Q: A lysine on one helix of the target lies where the antibody's heavy and light chains meet. The target is the RapGH repressor from Flavobacteriales: MTLTPEKIEFLKSFGKRIETLRNEKKLSLRQLSQNCDIDYSDISKIEKGLRNIQISTILELAKGLDIQPKQLFDFETDKS

The starting antibody Fv, numbered sequentially along each chain, is: VH: EVQLVESGGGLVQPGGSLRLSCAASGFTFSRYYMTWVRQAPGKGLEWVSVISTGGSTDYADSVKGRFTISRHNSKNTLFLQMNSLRAEDTAVYYCARSGQALRMRVWGQGTTVTVSS VL: DIQMTQSPSSLSASVGDRVTITCRASQSIYYYLNWYQQKPGKAPKLLIFAARGRQTGAPSRFSGSGSGTDFTLTISSLQPEDFATYYCQQVYDDPSLTFGQGTKLEIK

What surrounds that lysine?

A: It is target K12, flanked by helical residues from P5 to K16, with the K48–L50 stretch and the acidic D74–S80 tail nearby. Every structure and outcome here is a computed prediction, with no binding measurements behind it.

Q: Heavy Y32 in CDR-H1 rests against target E76. With heavy Y32F, would the complex be more or less stable?

A: About equally stable, by prediction. Phenylalanine keeps the contact, so the hydroxyl seems dispensable. The starting sequence remains the working design.

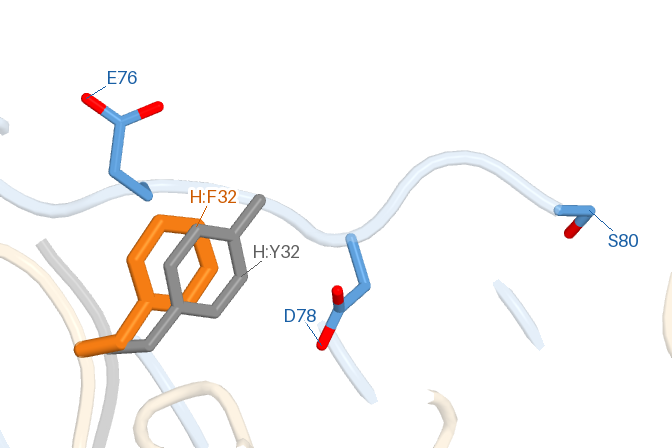
Heavy Y32F near target E76, with the old side chain gray, the new one orange and target residues blue. Each close-up shows one of several predicted models, with close polar atoms joined by dashes; the description keeps to bonds found in a majority of the models.

Q: Light R52 in CDR-L2 hydrogen-bonds to target L3's backbone and touches P5. Does binding survive light R52S intact?

A: Yes, it is predicted intact. Serine only grazes target P5, suggesting the arginine's contacts contribute little. The substitution is not adopted here.

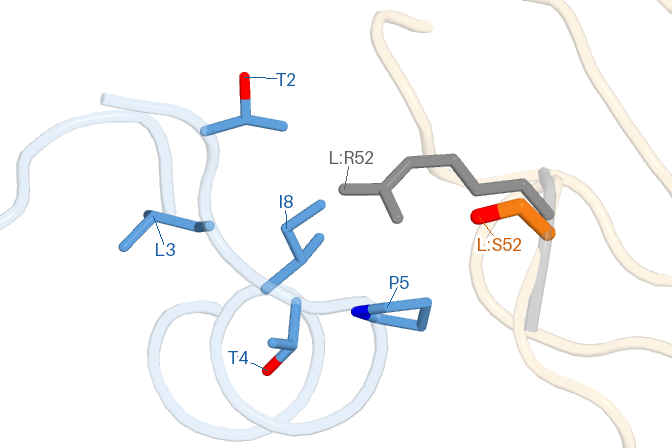
Light R52S beside target L3 and P5.

Q: Heavy G99 in CDR-H3 has no steady contact, while light Y32 in CDR-L1 touches target I8 and K12 and hydrogen-bonds to the I8 and G49 backbones. Does heavy G99T + light Y32F + light R52S damage binding?

A: It doesn't; predicted binding improves, and this becomes the working design. Heavy T99 lies against target E76, T77 and D78. Light F32 gives up the hydrogen bonds but adds target L50, and light V91 replaces Y92 in backbone bonding to target K12. Filling space beside the tail may help, though no substitution can take individual credit.

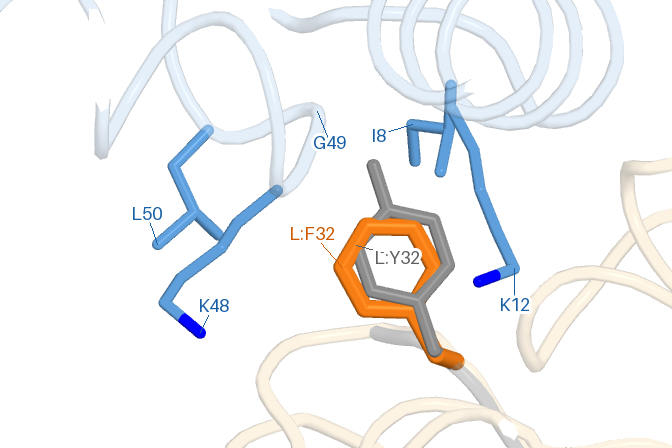
Light Y32F among target I8, K12, G49 and L50.

Q: In CDR-H3, heavy R103 salt-bridges target E9 and bonds to the D78 and K79 backbones, while heavy R105 touches target D78. Light G53 in CDR-L2 brushes target P5. Does heavy R103Y + heavy R105Y + light G53D improve or worsen binding?

A: It worsens predicted binding greatly and is dropped. No reliable bound arrangement emerges, so contacts cannot explain it. Removing positive charge and adding negative charge plausibly suits this acidic surface poorly.

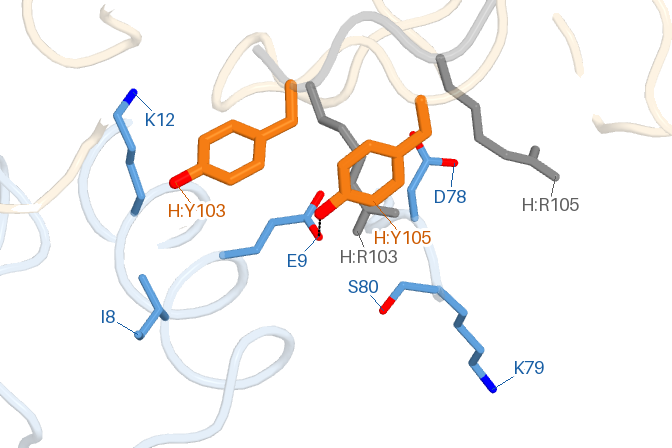
Heavy R103Y + R105Y near target E9, D78 and K79.

Q: Heavy R31 in CDR-H1 forms salt bridges with target D74 and E76. Would heavy R31A + R103K + R105L, which also replaces those CDR-H3 arginines, make the complex more or less stable?

A: Less stable in the prediction, so it is set aside. Heavy K103 still pairs with target E9 and heavy L105 still touches target D78, but heavy A31 merely rests on target E76. Its lost charge pairing is a likely contributor.

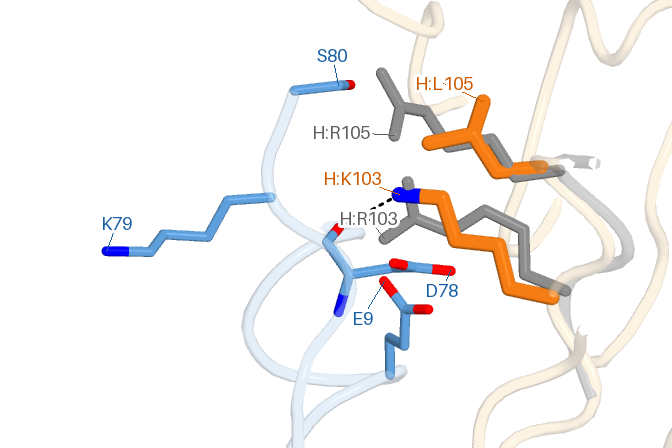
Heavy R103K + R105L near target E9 and D78.

Q: Heavy Q100 in CDR-H3 bonds to target S13's backbone and touches K16 and F75. In CDR-L1, light Y30 touches target L50, and light F32 touches target I8, K12 and L50. Does binding survive heavy Q100S + light Y30F + light F32L?

A: Yes, with no predicted gain, so the working design stands. Heavy S100 bonds to target S13 and touches K16, light F30 keeps target L50, and light L32 keeps only target K12. These positions appear to tolerate some trimming.

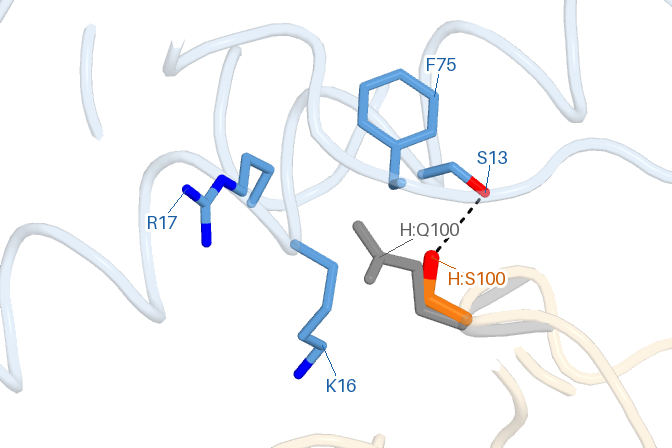
Heavy Q100S beside target S13, K16 and F75.

Q: The next candidate alters residues facing target E76, E9 and K12, respectively. Assess whether heavy Y32F + heavy R103L + light F32L damages binding.

A: It does; predicted binding suffers, and the candidate is dropped. Heavy L103 touches target E9 without polar bonds, although heavy R105 takes up that salt bridge. Light L32 barely reaches the target. The other substitutions were tolerated earlier, so suspicion falls on leucine beside a carboxylate, without proof.

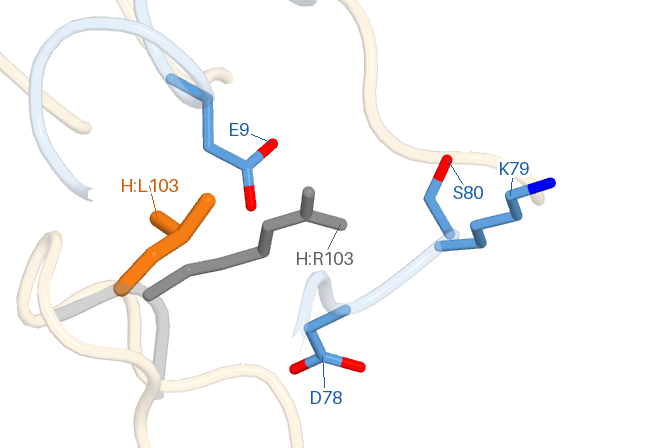
Heavy R103L near target E9, D78 and K79.

Q: Heavy R97, at the base of CDR-H3, salt-bridges target D78. Does heavy R97M improve or worsen binding?

A: Neither; it looks neutral in the prediction and is not kept. Methionine makes no steady contact, so this salt bridge seems expendable, perhaps because other residues also meet target D78.

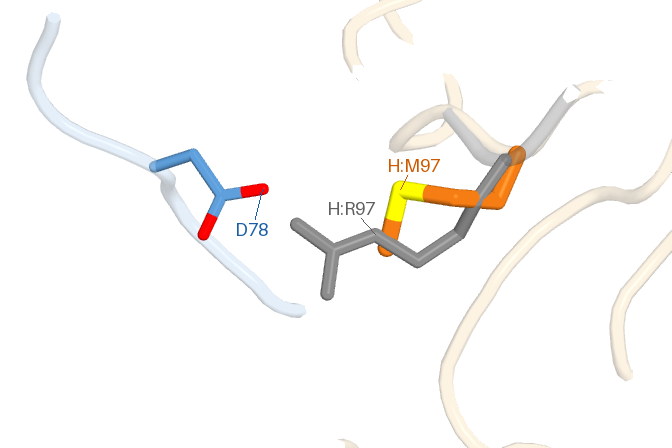
Heavy R97M near target D78.

Q: Heavy R31 pairs with target D74 and E76. With heavy R31H alone, would the complex be more or less stable?

A: Less stable, as modelled, so arginine stays. Histidine hydrogen-bonds to target E76 but loses the salt bridges. Like the earlier alanine, it probably lacks the reach and charge to span these carboxylates.

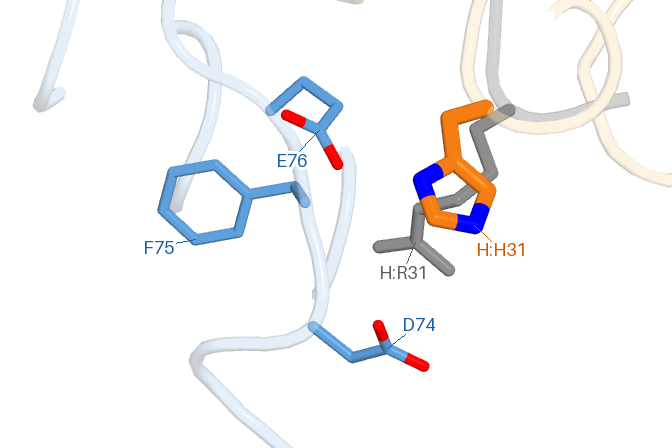
Heavy R31H beside target D74 and E76.

Q: Heavy Y32 still lies against target E76. Does binding survive heavy Y32F in the present working design?

A: Yes, it is again predicted intact. The ring keeps its contact and apparently suffices, but with no gain, tyrosine stays.

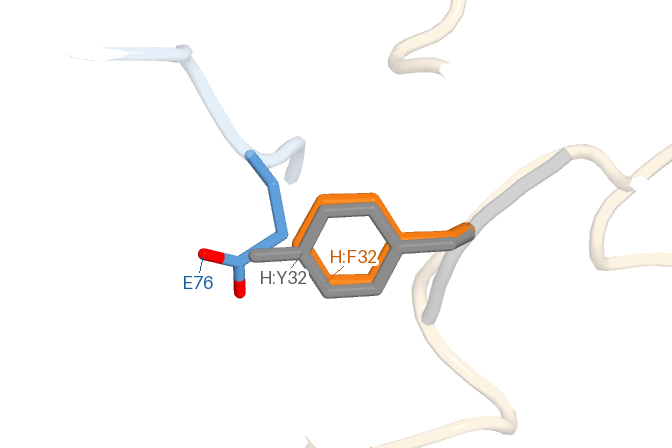
Heavy Y32F against target E76.

Q: Light F49, a framework residue, covers target P5, E6 and E9. Assess whether light F49L damages binding.

A: It does; predicted binding suffers badly, and phenylalanine stays. Leucine retains only target E9, while heavy T99 loses target T77 and heavy A101 loses target E9. The broad ring probably seats the start of the helix and steadies neighbouring contacts.

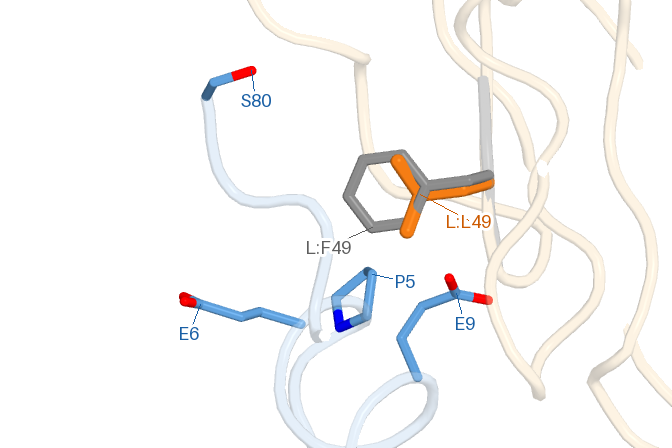
Light F49L near target P5, E6 and E9.

Q: Light T56 in CDR-L2 hydrogen-bonds to target S80's backbone. Does light T56H improve or worsen binding?

A: Neither, by prediction, and threonine remains. Histidine scarcely touches target S80, so a bond to this possibly mobile chain end seems worth little.

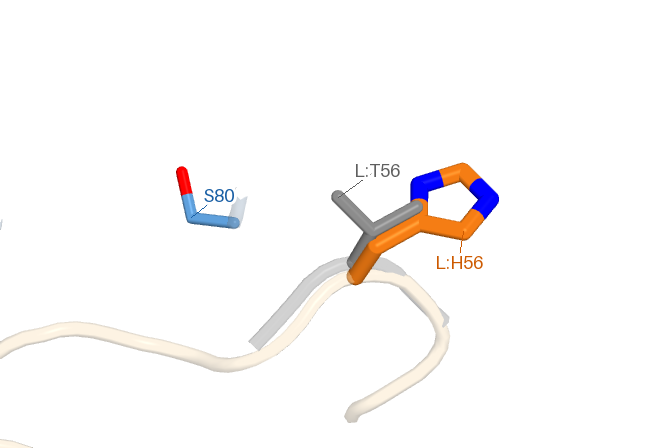
Light T56H beside target S80.

Q: Light Y31 in CDR-L1 touches target I8, heavy R97 pairs with target D78, and light F49 covers the helix start. Would heavy R97N + light Y31L + light F49M make the complex more or less stable?

A: Less stable, as computed, so it is discarded. Heavy N97 loses target D78, but light L31 and M49 keep their predecessors' partners. The contacts leave the decline largely unexplained, though flexible chains may fit less snugly than rings.

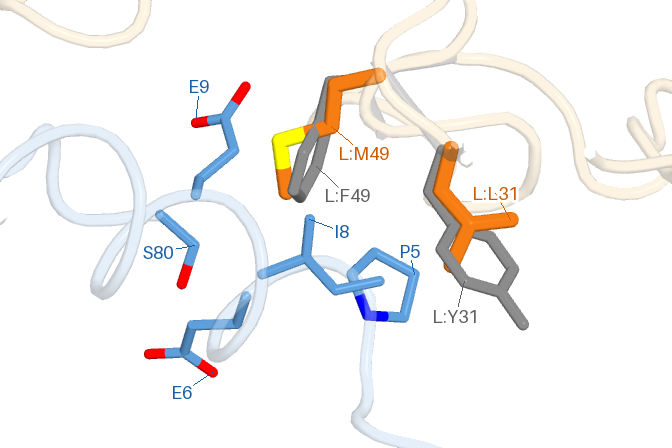
Light F49M + Y31L near target P5, E6, I8 and E9.

Q: Light P95 in CDR-L3 makes no steady target contact. Does binding survive light P95K?

A: Yes, and it is predicted to improve, so lysine joins the working design. It makes no steady contact either, leaving the gain unexplained; altered loop shape or overall charge are possibilities.

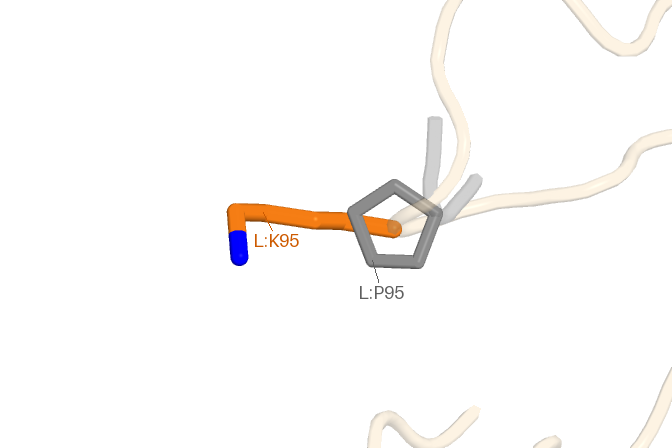
Light P95K, with no target residue close enough to draw.

Q: Heavy L102 in CDR-H3 just grazes target K12. Assess whether heavy L102E damages binding.

A: It does; predicted binding declines, and leucine stays. Glutamate forms no salt bridge with target K12, and heavy T99 loses target E76, although heavy R103 gains a bond to target D78's backbone. An unpaired acid may unsettle a loop facing so many carboxylates.

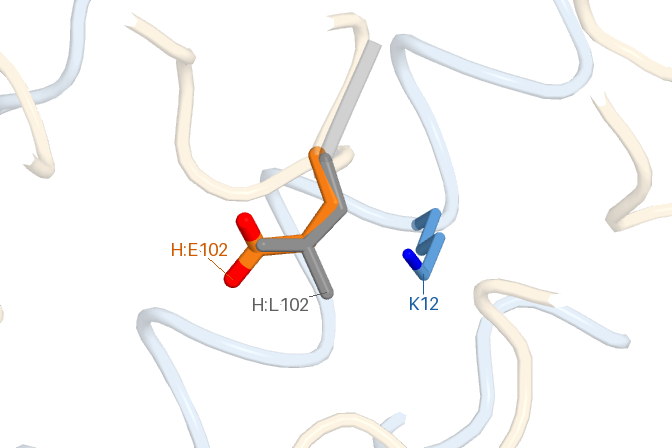
Heavy L102E near target K12.

Q: Heavy R103 now salt-bridges target E9 and touches D78. Does heavy R103T improve or worsen binding?

A: It improves predicted binding and is carried forward. Threonine hydrogen-bonds to target E9, and heavy R105 takes over the salt bridge. Heavy A101 gains a backbone bond to target S13, while light F49 trades target E9 for S80. A small polar residue may leave room for heavy R105 while offering a hydrogen bond that leucine could not.

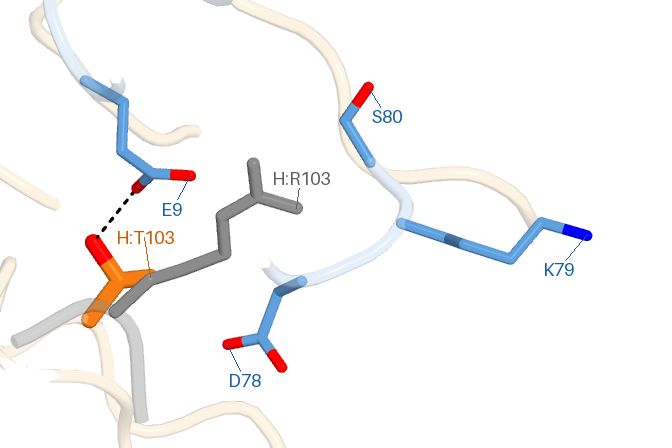
Heavy R103T beside target E9 and D78.

Q: Heavy R105 pairs with target E9 and D78. With heavy R105E, would the complex be more or less stable?

A: Far less stable in the prediction, so arginine stays. Glutamate pairs with target K79 instead, heavy R97 loses target D78, and heavy T99 shifts from target E76 and T77 to E9. Repulsion between acids probably displaces the tail, outweighing the new salt bridge.

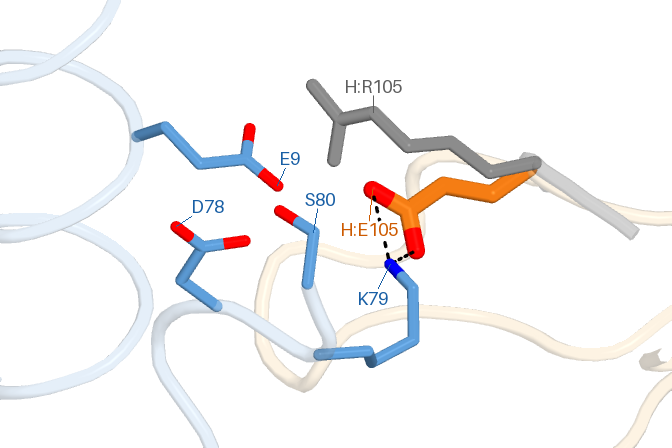
Heavy R105E among target E9, D78 and K79.

Q: Which design comes out best?

A: It carries heavy G99T + R103T and light Y32F + R52S + P95K, and is predicted to bind far better than the start, with a confidently modelled interface: VH: EVQLVESGGGLVQPGGSLRLSCAASGFTFSRYYMTWVRQAPGKGLEWVSVISTGGSTDYADSVKGRFTISRHNSKNTLFLQMNSLRAEDTAVYYCARSTQALTMRVWGQGTTVTVSS VL: DIQMTQSPSSLSASVGDRVTITCRASQSIYYFLNWYQQKPGKAPKLLIFAASGRQTGAPSRFSGSGSGTDFTLTISSLQPEDFATYYCQQVYDDKSLTFGQGTKLEIK

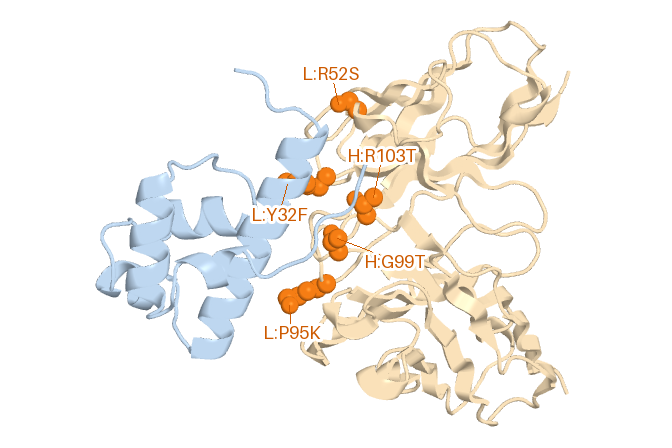
The final complex, with the target pale blue, the binder pale orange and side chains that differ from the start as orange spheres.

Q: What does this target want from a binder?

A: The predictions favor arginine at heavy 31 for target D74 and E76, arginine at heavy 105 for target E9 and D78, and a small hydrogen-bonding residue at heavy 103. They favor an aromatic ring at light 49 over target P5 and E6, and lysine over proline at light 95, for unclear reasons. Heavy T99 against the tail and light F32 beside target K12 belong to a favorable combination, while heavy 32 and 97 and light 52 and 56 tolerate some change. The predictions argue against acids at heavy 102 or 105, losing the charge at heavy 31, and shrinking the ring at light 49.